The target was a MoaD family protein from Acidilobus.

Target sequence: MRVTVLFGGQLAEAAGVHREELELPEGSSLADLLGELGRIHGPRLTSAMAGRVLVLVNGRSAEPSRAGEVRLSDGDFISILPPVSGGLT

Starting antibody Fv, numbered sequentially along each chain: VH: QVQLQQSGPRLVRPSQTLSLTCAISGDSLTKRNREWSWIRQSPSRGLEWLGRTYWRGRWQDDYAVSVKSRITVNPDTSRNQFTLQLNSVTPEDTALYYCARQINGGSRPRFGFAYWGQGTLVTVSS VL: QSALTQPASVSGSPGQSITISCTGTSSDVDFLDFASWYQQHPDKAPKVLLYEVDERPSGVSSRFSGSKSGNTASLTISGLQAEDQADYHCSSINIFMRAVFGGGTKLTVL

The two are predicted to dock like this:
């Protein structure tokens, strides 16, 4: 399955790209995706993500601590963003 | 060829629920990488995205903050259509309402609206 | 206020080229990679001209082209024709991946 990852703000700088597509095994979780991003981009991205980040799956907030419970599908969009003041909606 | 055909009443009284239907032909609601949206247009606000529904093994929805407390977008797979319900309307909800589907860039959705319904002008007044 | 700013109007003569700008905030620059453009004639639904800044769907004239620089996406119409007189809307996504629209630009062809 293919998914699209969007990086915002300083996370785009850390990843070196604003958008990328990744091929994942069918049934992969958000945790699998986050691990693969760490493998691809290395410590620069994983250090930037170790702070507080907002992770959205198709515009819906997902807690990184529960990423193993979030199943992904072909064509999903995952956004990794700096924290946004004013909360999530 | 994909077509979106809208239906629903053109006059709604304040405090009532606005309900519109978008019937789909040439495509299917449950195809992955499809997102089904409602958008409205008024002279004072221009084009305003209201919300979407889409299939990812279960139905997902996402709504604009400005209407989130009043809106529901419902898929109906048996009729291959989706509806807008907007509760507690006021005259400020008077607008031209469109349903739309996002651009299909191969096997995944893209941001952009390639297919639009014909539009329904809804007037909210006593 | 709109997250995307467009000029209220532009004008040009037949055969000329014109450019319509669509400017986001600095924090939203990365999401302008998803900028899309729509043409709307009176009493008609919007018609997509471009998506992802510069991708043209099948059936859209090559006279319509797009670009992005910094936090500004641009629509260029070359070889301006009378039937290009319409409203033009830009759209992108916000940080929640929700669609946002500019205020629209009225193009007059003189």
């Amino acid at each position: 399955m293919r998914v699209t990852v969007l990086f915002g703000g300083q996370l785009a700088e850390a990843a070196g790209v604003h958008r990328e597509e990744l091929e994942l095994p069918e049934g992969s979780s958000l945790a699998d995706l986050l691990g693969e991003l760490g493998r691809i981009h290395g410590p620069r991205l994983t250090s930037a993500m170790a702070g507080r980040v907002l992770v959205l799956v198709n515009g819906r907030s997902a807690e990184p601590s529960r990423a193993g419970e979030v199943r992904l599908s072909d064509g999903d969009f995952i956004s990794i963003l700096p924290p946004v003041s004013g909360g999530l909606t | 060829q994909v077509q979106l055909q809208q239906s629903g009443p053109r006059l709604v009284r304040p405090s009532q629920t606005l309900s519109l239907t978008c019937a789909i032909s040439g495509d299917s609601l449950t195809k992955r990488n499809r997102e089904w949206s409602w958008i409205r247009q008024s002279p004072s606000r221009g084009l305003e995205w209201l919300g979407r529904t889409y299939w990812r093994g279960r139905w997902q929805d996402d709504y604009a903050v400005s209407v989130k407390s009043r809106i529901t977008v419902n898929p109906d797979t048996s009729r291959n259509q989706f509806t807008l319900q907007l509760n507690s309307v006021t005259p400020e909800d008077t607008a031209l309402y469109y349903c739309a589907r996002q651009i299909n860039g191969g096997s995944r959705p893209r941001f952009g609206f390639a297919y639009w319904g014909q539009g329904t002008l809804v007037t909210v007044s006593s | 206020q709109s997250a995307l700013t467009q000029p209220a109007s532009v004008s040009g003569s037949p055969g000329q080229s014109i450019t319509i700008s669509c400017t986001g905030t600095s924090s939203d620059v990365d999401f302008l990679d998803f900028a899309s453009w729509y043409q709307q004639h009176p009493d008609k639904a919007p018609k997509v001209l471009l998506y992802e800044v510069d991708e043209r769907p099948s059936g859209v004239s090559s006279r319509f082209s797009g670009s992005k620089s910094g936090n500004t996406a641009s629509l260029t119409i070359s070889g301006l024709q009378a039937e290009d007189q319409a409203d033009y809307h830009c759209s992108s996504i916000n940080i929640f991946m929700r669609a946002v629209f500019g205020g629209g630009t009225k193009l007059t062809v003189l």

All structures and binding outcomes here came from computed predictions, and none was measured.

The first mutant changed heavy lysine 31 to arginine in CDR-H1. The starting design, which served as the baseline, had no reliable placement on the target, so the lysine had no assignable partner. The edit was predicted to be neutral and was not kept. Exchanging one positive side chain for another left the placement just as uncertain.

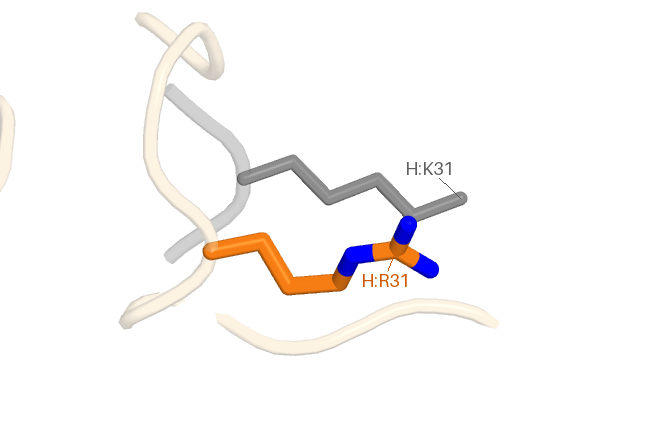
Heavy lysine 31 to arginine, with the old side chain gray and the new one orange; target residues, blue in close-ups, are too distant to appear here. Here and below, any dashes link polar atoms that lie close in one sampled model; the text counts only contacts that most of the models share.

Next came heavy glutamine 60 to glutamate in CDR-H2, where the glutamine's contacts were likewise undefined. This mutant was predicted to bind better and became the baseline. The Fv now took a definite position, with heavy Glu60 forming a salt bridge to target Arg60. Since the two side chains are nearly the same size, the added negative charge probably made the difference.

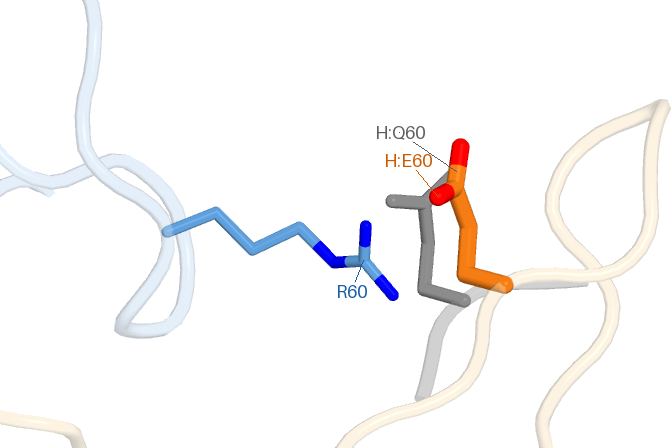
Heavy glutamine 60 to glutamate, beside target Arg60.

One mutant combined heavy arginine 56 to asparagine, heavy glutamate 60 to glutamine, heavy aspartate 61 to glutamate and light phenylalanine 34 to tryptophan. In CDR-H2, Arg56 and Glu60 had formed salt bridges with target Asp76 and Arg60, respectively, and Asp61 had made a backbone hydrogen bond to target Arg60. In CDR-L1, Phe34 had rested against target Leu6, Arg19 and Phe77. The modelled interface deteriorated sharply, and the set was dropped. No dependable binding geometry remained. Losing both salt bridges was a plausible cause, but no single edit could be blamed.

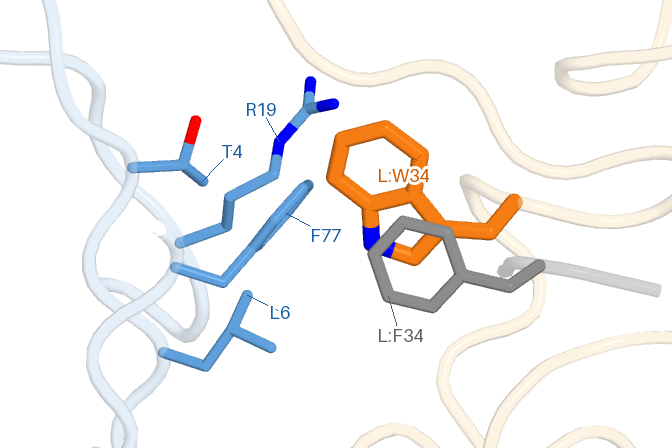
Light phenylalanine 34 to tryptophan, with target Thr4, Leu6, Arg19 and Phe77.

In CDR-L3, light phenylalanine 96 to leucine replaced a ring that lay against target Leu56 and Leu88. The mutant was predicted to bind more weakly and was set aside. Light Leu96 reached the same two leucines, while light Ile95 gained contact with target Leu6 and a backbone hydrogen bond to target Ser79. The contacts did not readily explain the decline, though leucine may have filled the patch less fully.

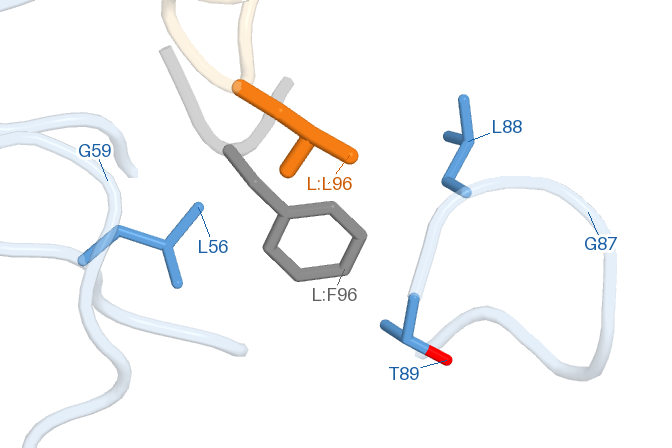
Light phenylalanine 96 to leucine, near target Leu56, Gly59 and Leu88.

Heavy arginine 56 to glutamine altered only the salt-bridge partner of target Asp76. The edit was predicted to be strongly deleterious, so the baseline stood. The Fv could no longer be placed reliably, suggesting that a shorter, neutral amide could not replace arginine's hold on the carboxylate.

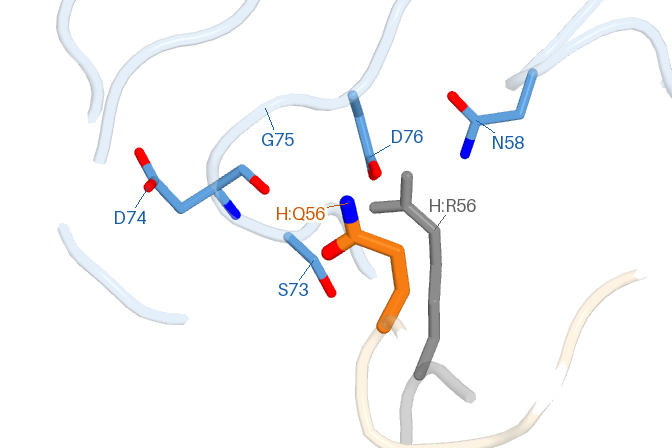
Heavy arginine 56 to glutamine, with target Asn58 and Ser73 through Asp76.

Light phenylalanine 96 to serine again changed the ring covering target Leu56 and Leu88. This mutant was predicted to bind worse and was not retained. Light Ser96 only grazed target Leu56 and Gly59, although light Asp28 gained a hydrogen bond to the backbone of target Gly9. A small polar side chain was probably a poor match for the two leucines.

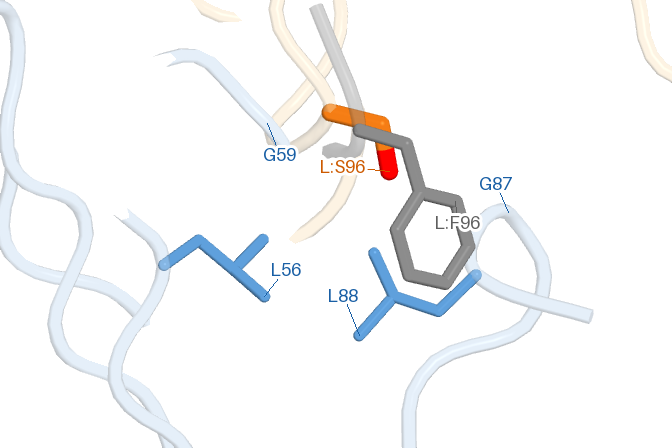
Light phenylalanine 96 to serine, with target Leu56, Gly59, Gly87 and Leu88.

Light phenylalanine 34 to leucine exchanged the CDR-L1 ring that touched target Leu6, Arg19 and Phe77. The edit was predicted to be harmful and was discarded. The resulting complex was too uncertain for contacts to be assigned. Hydrophobicity alone seemed insufficient here, with the size and flat shape of phenylalanine probably mattering too.

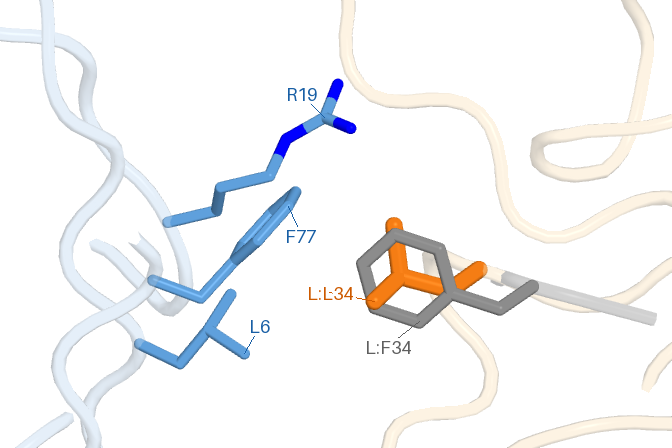
Light phenylalanine 34 to leucine, beside target Leu6, Arg19 and Phe77.

In CDR-L3, light methionine 97 to phenylalanine changed a residue in contact with target Asn58 and Phe77. The modelled interface improved, and this mutant became the baseline. Light Phe97 kept both contacts and also reached target Leu6 and Gly59. The broad, rigid ring likely covered this partly nonpolar surface better than the flexible methionine had.

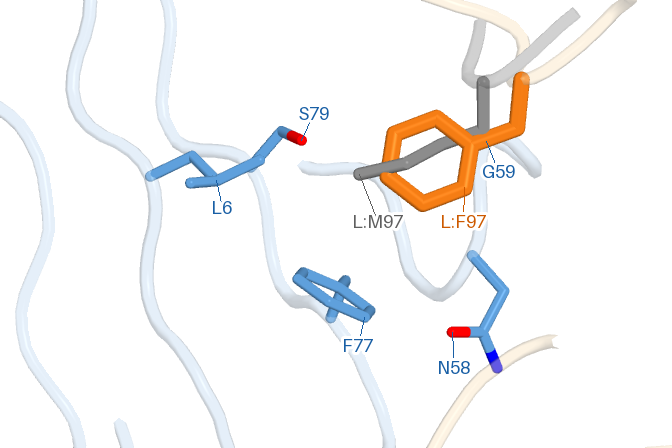
Light methionine 97 to phenylalanine, among target Leu6, Asn58, Gly59, Phe77 and Ser79.

Light alanine 35 to valine enlarged a CDR-L1 residue that had no consistent contact with the target. The mutant was predicted to bind much more tightly and was adopted as the baseline. Valine found no partner on the target either, but the Fv shifted. Light Phe31 gained contact with target Gly9 and Pro82, and light Leu32 with target Leu6. Meanwhile, heavy Glu60 lost its salt bridge to target Arg60, and light Phe34 left target Phe77. The benefit was presumably indirect, with the branched side chain perhaps repositioning its loop.

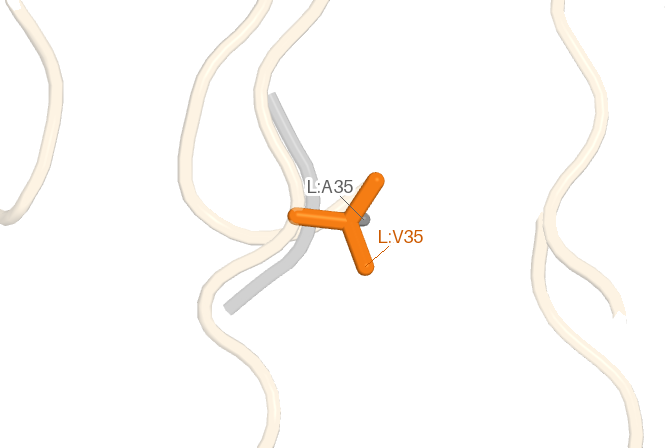
Light alanine 35 to valine, with the old binder overlaid on the new placement and no target residue near enough to draw.

Heavy arginine 56 to tyrosine put an aromatic side chain at the position still paired with target Asp76. This mutant was predicted to bind far worse and was dropped. The Fv sat differently, with heavy Tyr56 against target Arg60. That contact apparently could not make up for the missing salt bridge.

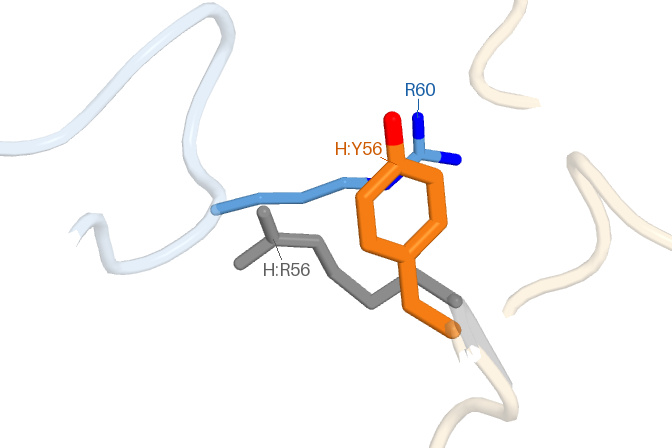
Heavy arginine 56 to tyrosine near target Arg60, with the old binder overlaid on the new placement.

Another mutant joined heavy lysine 31 to arginine in CDR-H1, heavy glutamine 102 to leucine and serine 107 to glycine in CDR-H3, and light phenylalanine 31 to valine in CDR-L1. Of the old residues, only light Phe31 had steadily touched the target, at Gly9, Leu81, Pro82 and Val84. The combination was predicted to be beneficial, and all four edits entered the baseline. Light Val31 retained target Leu81 and Val84, while the edited heavy residues still made no lasting contact. Heavy Arg32, however, now lay against target Asp74 and hydrogen bonded to its backbone and to target Ser73. These additions may have explained the gain, but could not be traced to one edit.

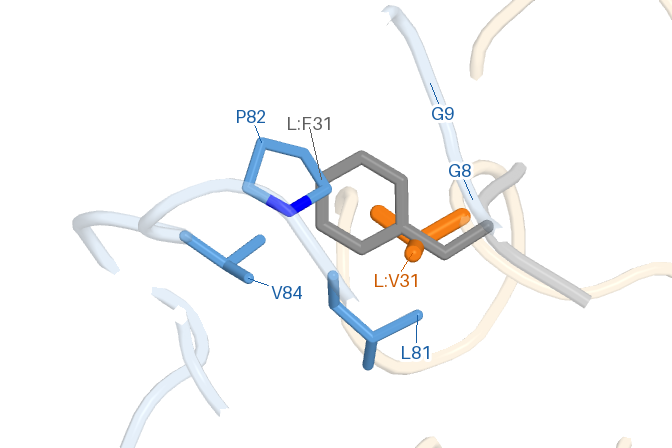
Light phenylalanine 31 to valine, with target Gly8, Gly9, Leu81, Pro82 and Val84.

In CDR-L2, light glutamate 52 to alanine changed the salt-bridge partner of target Arg19. The mutant was predicted to bind much more weakly, and the glutamate stayed. Light Ala52 did not engage the target, the Fv moved, and heavy Asn33 lost its hydrogen bond to the backbone of target Gly75. Heavy Arg110 also moved away from the like charge of target Arg19, but any relief seemed too small to offset the lost bonds.

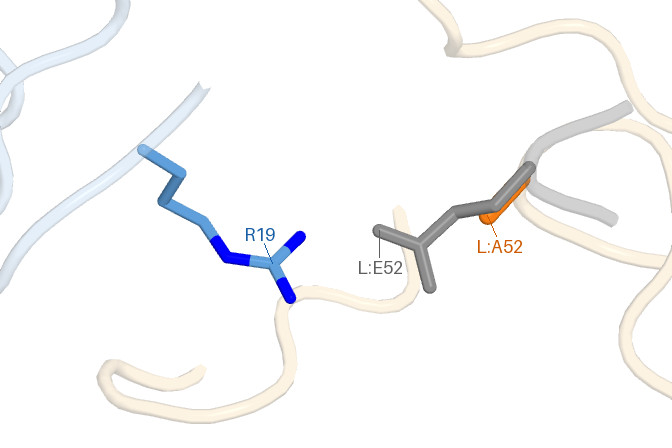
Light glutamate 52 to alanine, beside target Arg19.

Light phenylalanine 96 to proline revisited the contact with target Leu56 and Leu88. The modelled interface deteriorated greatly, and the edit was rejected. In the shifted complex, light Pro96 kept only target Leu88, which light Ile95 now also touched, and heavy Arg32 lost its hold on target Ser73 and Asp74. Proline's short reach and constrained backbone may both have contributed.

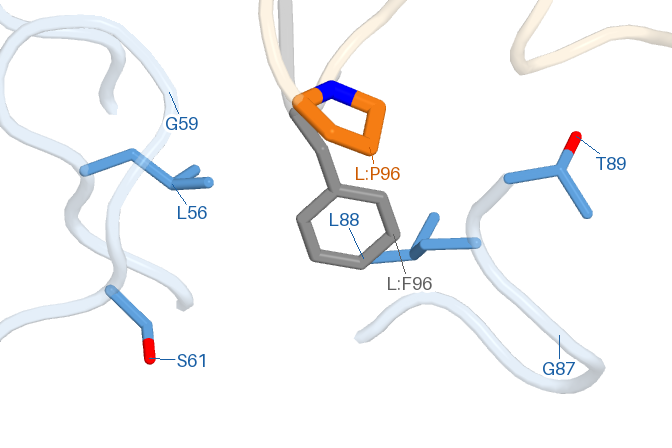
Light phenylalanine 96 to proline, near target Leu56, Gly59, Ser61 and Leu88.

Heavy tyrosine 54 to threonine and asparagine 104 to serine were tried together with light isoleucine 95 to phenylalanine and phenylalanine 96 to tyrosine. Heavy Tyr54 in CDR-H2 had brushed target Asn58, and heavy Asn104 in CDR-H3 had leaned on target Phe77. Light Ile95 had met target Leu81, and light Phe96 target Leu56 and Leu88. The set was predicted to be very harmful and was not carried forward.

Both edited heavy positions lost contact, and light Tyr96 kept only target Leu56. Light Phe95 spread over target Leu6, Gly8, Ser79 and Leu81, with a backbone hydrogen bond to Ser79. As the Fv shifted, heavy Arg56 met target Asn58, but heavy Arg32 and Asn33 lost target Asp74 and Gly75. Heavy Arg58 and Arg108 also approached target Arg60 and Arg19, respectively. Repulsion and lost hydrogen bonds may have outweighed the new packing, though the edits' separate effects were unresolved.

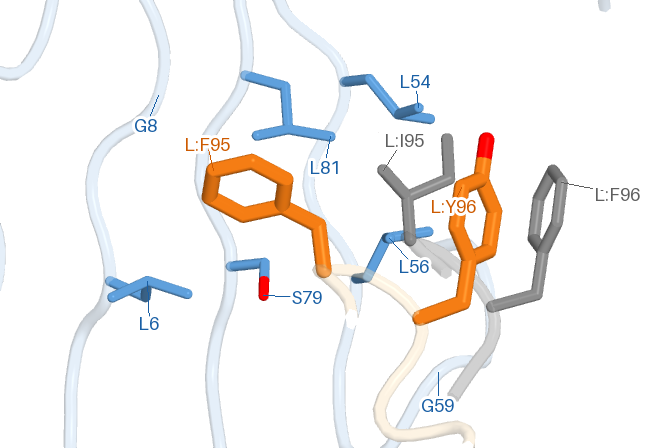
Light isoleucine 95 to phenylalanine and phenylalanine 96 to tyrosine, near target Leu6, Gly8, Leu56, Ser79 and Leu81.

Light isoleucine 93 to valine shortened a CDR-L3 residue with no regular partner on the target. The mutant was predicted to bind worse, leaving the baseline unchanged. Valine had no partner either, yet heavy Arg32 and Asn33 lost their contacts with target Asp74 and Gly75. Nothing at the edited position explained this directly; altered packing within the Fv was one possibility.

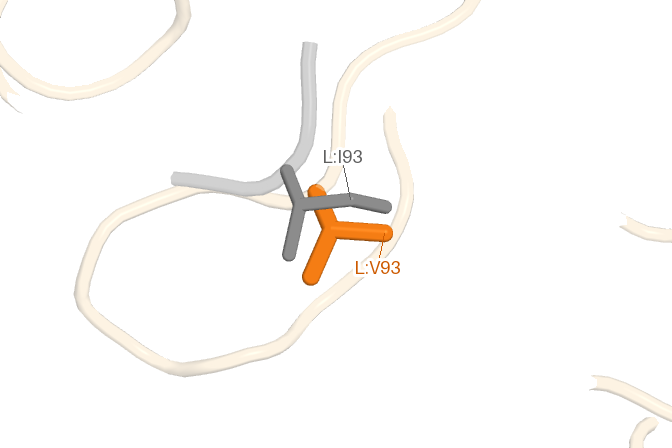
Light isoleucine 93 to valine, with no target residue close enough to show.

Light isoleucine 95 to serine replaced the CDR-L3 side chain resting on target Leu81. This edit was predicted to be highly deleterious and was left out. The Fv had no trustworthy placement afterward. A small hydroxyl-bearing residue probably could not supply the nonpolar packing that helped seat the loop.

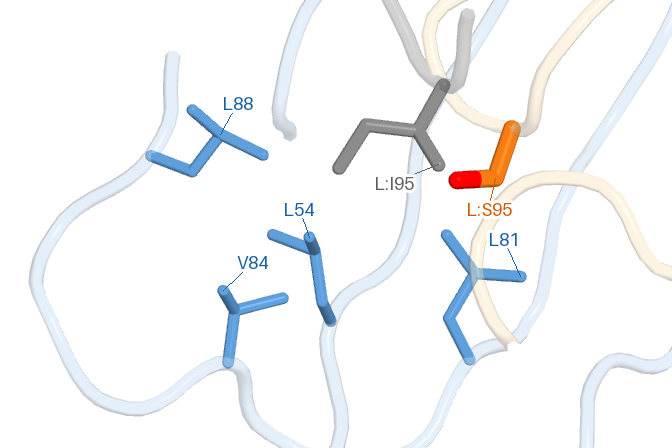
Light isoleucine 95 to serine, among target Leu54, Leu81, Val84 and Leu88.

Heavy glycine 105 to leucine added a side chain at a CDR-H3 position without persistent target contact. The mutant was predicted to bind far more weakly, so glycine was retained. Leucine gained no contact, while the Fv moved and heavy Arg32 parted from target Ser73 and Asp74. The loop may have needed glycine's small size or backbone freedom.

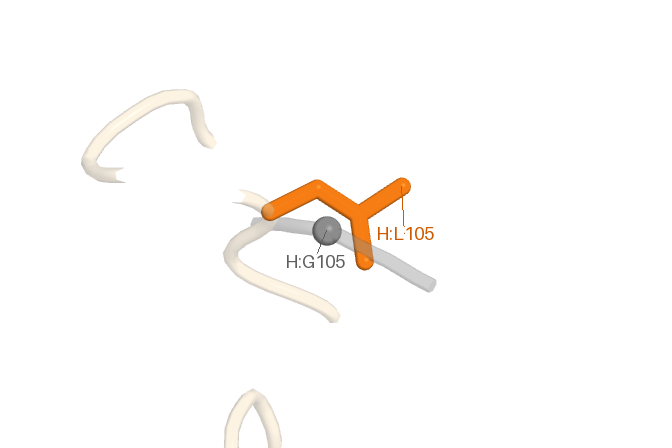
Heavy glycine 105 to leucine, with the old binder overlaid on the new placement and no target residue within drawing range.

Heavy arginine 56 to lysine kept the charge of a residue that made a salt bridge to target Asp76 and a backbone hydrogen bond to target Ser73. The modelled interface deteriorated severely, and the baseline held. The Fv adopted another arrangement, with heavy Lys56 hydrogen bonding to the backbone of target Ser61. Charge alone was apparently not enough, pointing to a need for arginine's reach and its flat guanidinium group.

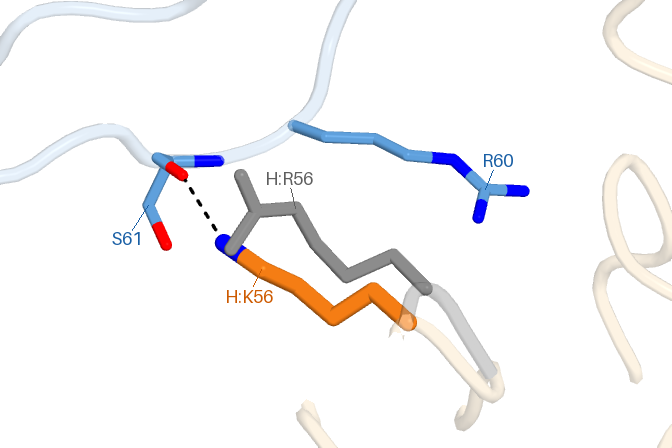
Heavy arginine 56 to lysine near target Arg60 and Ser61, with the old binder overlaid on the new placement.

The best design of the series was the last baseline: VH: QVQLQQSGPRLVRPSQTLSLTCAISGDSLTRRNREWSWIRQSPSRGLEWLGRTYWRGRWEDDYAVSVKSRITVNPDTSRNQFTLQLNSVTPEDTALYYCARLINGGGRPRFGFAYWGQGTLVTVSS VL: QSALTQPASVSGSPGQSITISCTGTSSDVDVLDFVSWYQQHPDKAPKVLLYEVDERPSGVSSRFSGSKSGNTASLTISGLQAEDQADYHCSSINIFFRAVFGGGTKLTVL

It differed from the start by heavy Arg31, Glu60, Leu102 and Gly107 and light Val31, Val35 and Phe97. It was predicted to bind far better than the starting design, with a confidently modelled interface.

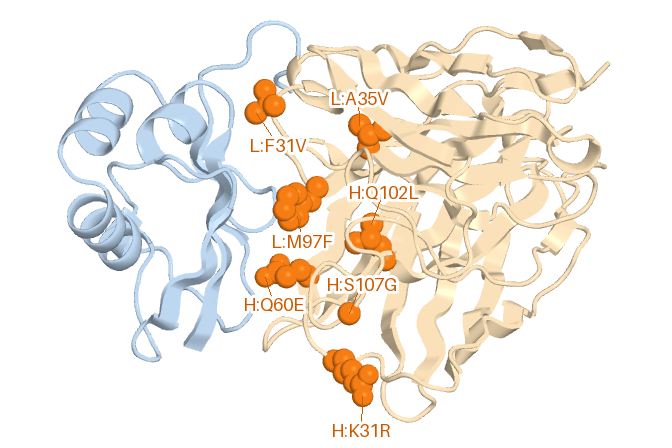
The whole final complex, with the target pale blue, the binder pale orange and side chains that differ from the start as orange spheres.

Overall, the predictions favored hydrophobic light-chain coverage of the target's strands and nearby loops. Light Phe96 lay on target Leu56 and Leu88, light Phe97 on target Leu6 and Phe77, and light Leu32 and Phe34 on target Leu6. Light Ile95 and Val31 supplied branched nonpolar side chains at target Leu81, while heavy Asn104 and Phe111 added packing at target Phe77.

Around that surface, they favored two charge pairs: heavy Arg56 with target Asp76, and light Glu52 with target Arg19. Heavy Arg32 and Asn33 hydrogen bonded to the target loop from Ser73 to Gly75, and heavy Arg52 and Asp61 to target Asn58 and Arg60. Heavy Glu60 was predicted to help when introduced, though its salt bridge did not persist. Away from direct contact, light Val35, light Ile93 and heavy Gly105 were preferred, probably for their effect on loop shape.

The predictions disfavored smaller side chains at light positions 34, 93, 95 and 96, removal of the acid at light 52, bulk at heavy 105, and every replacement tried for heavy Arg56, even lysine.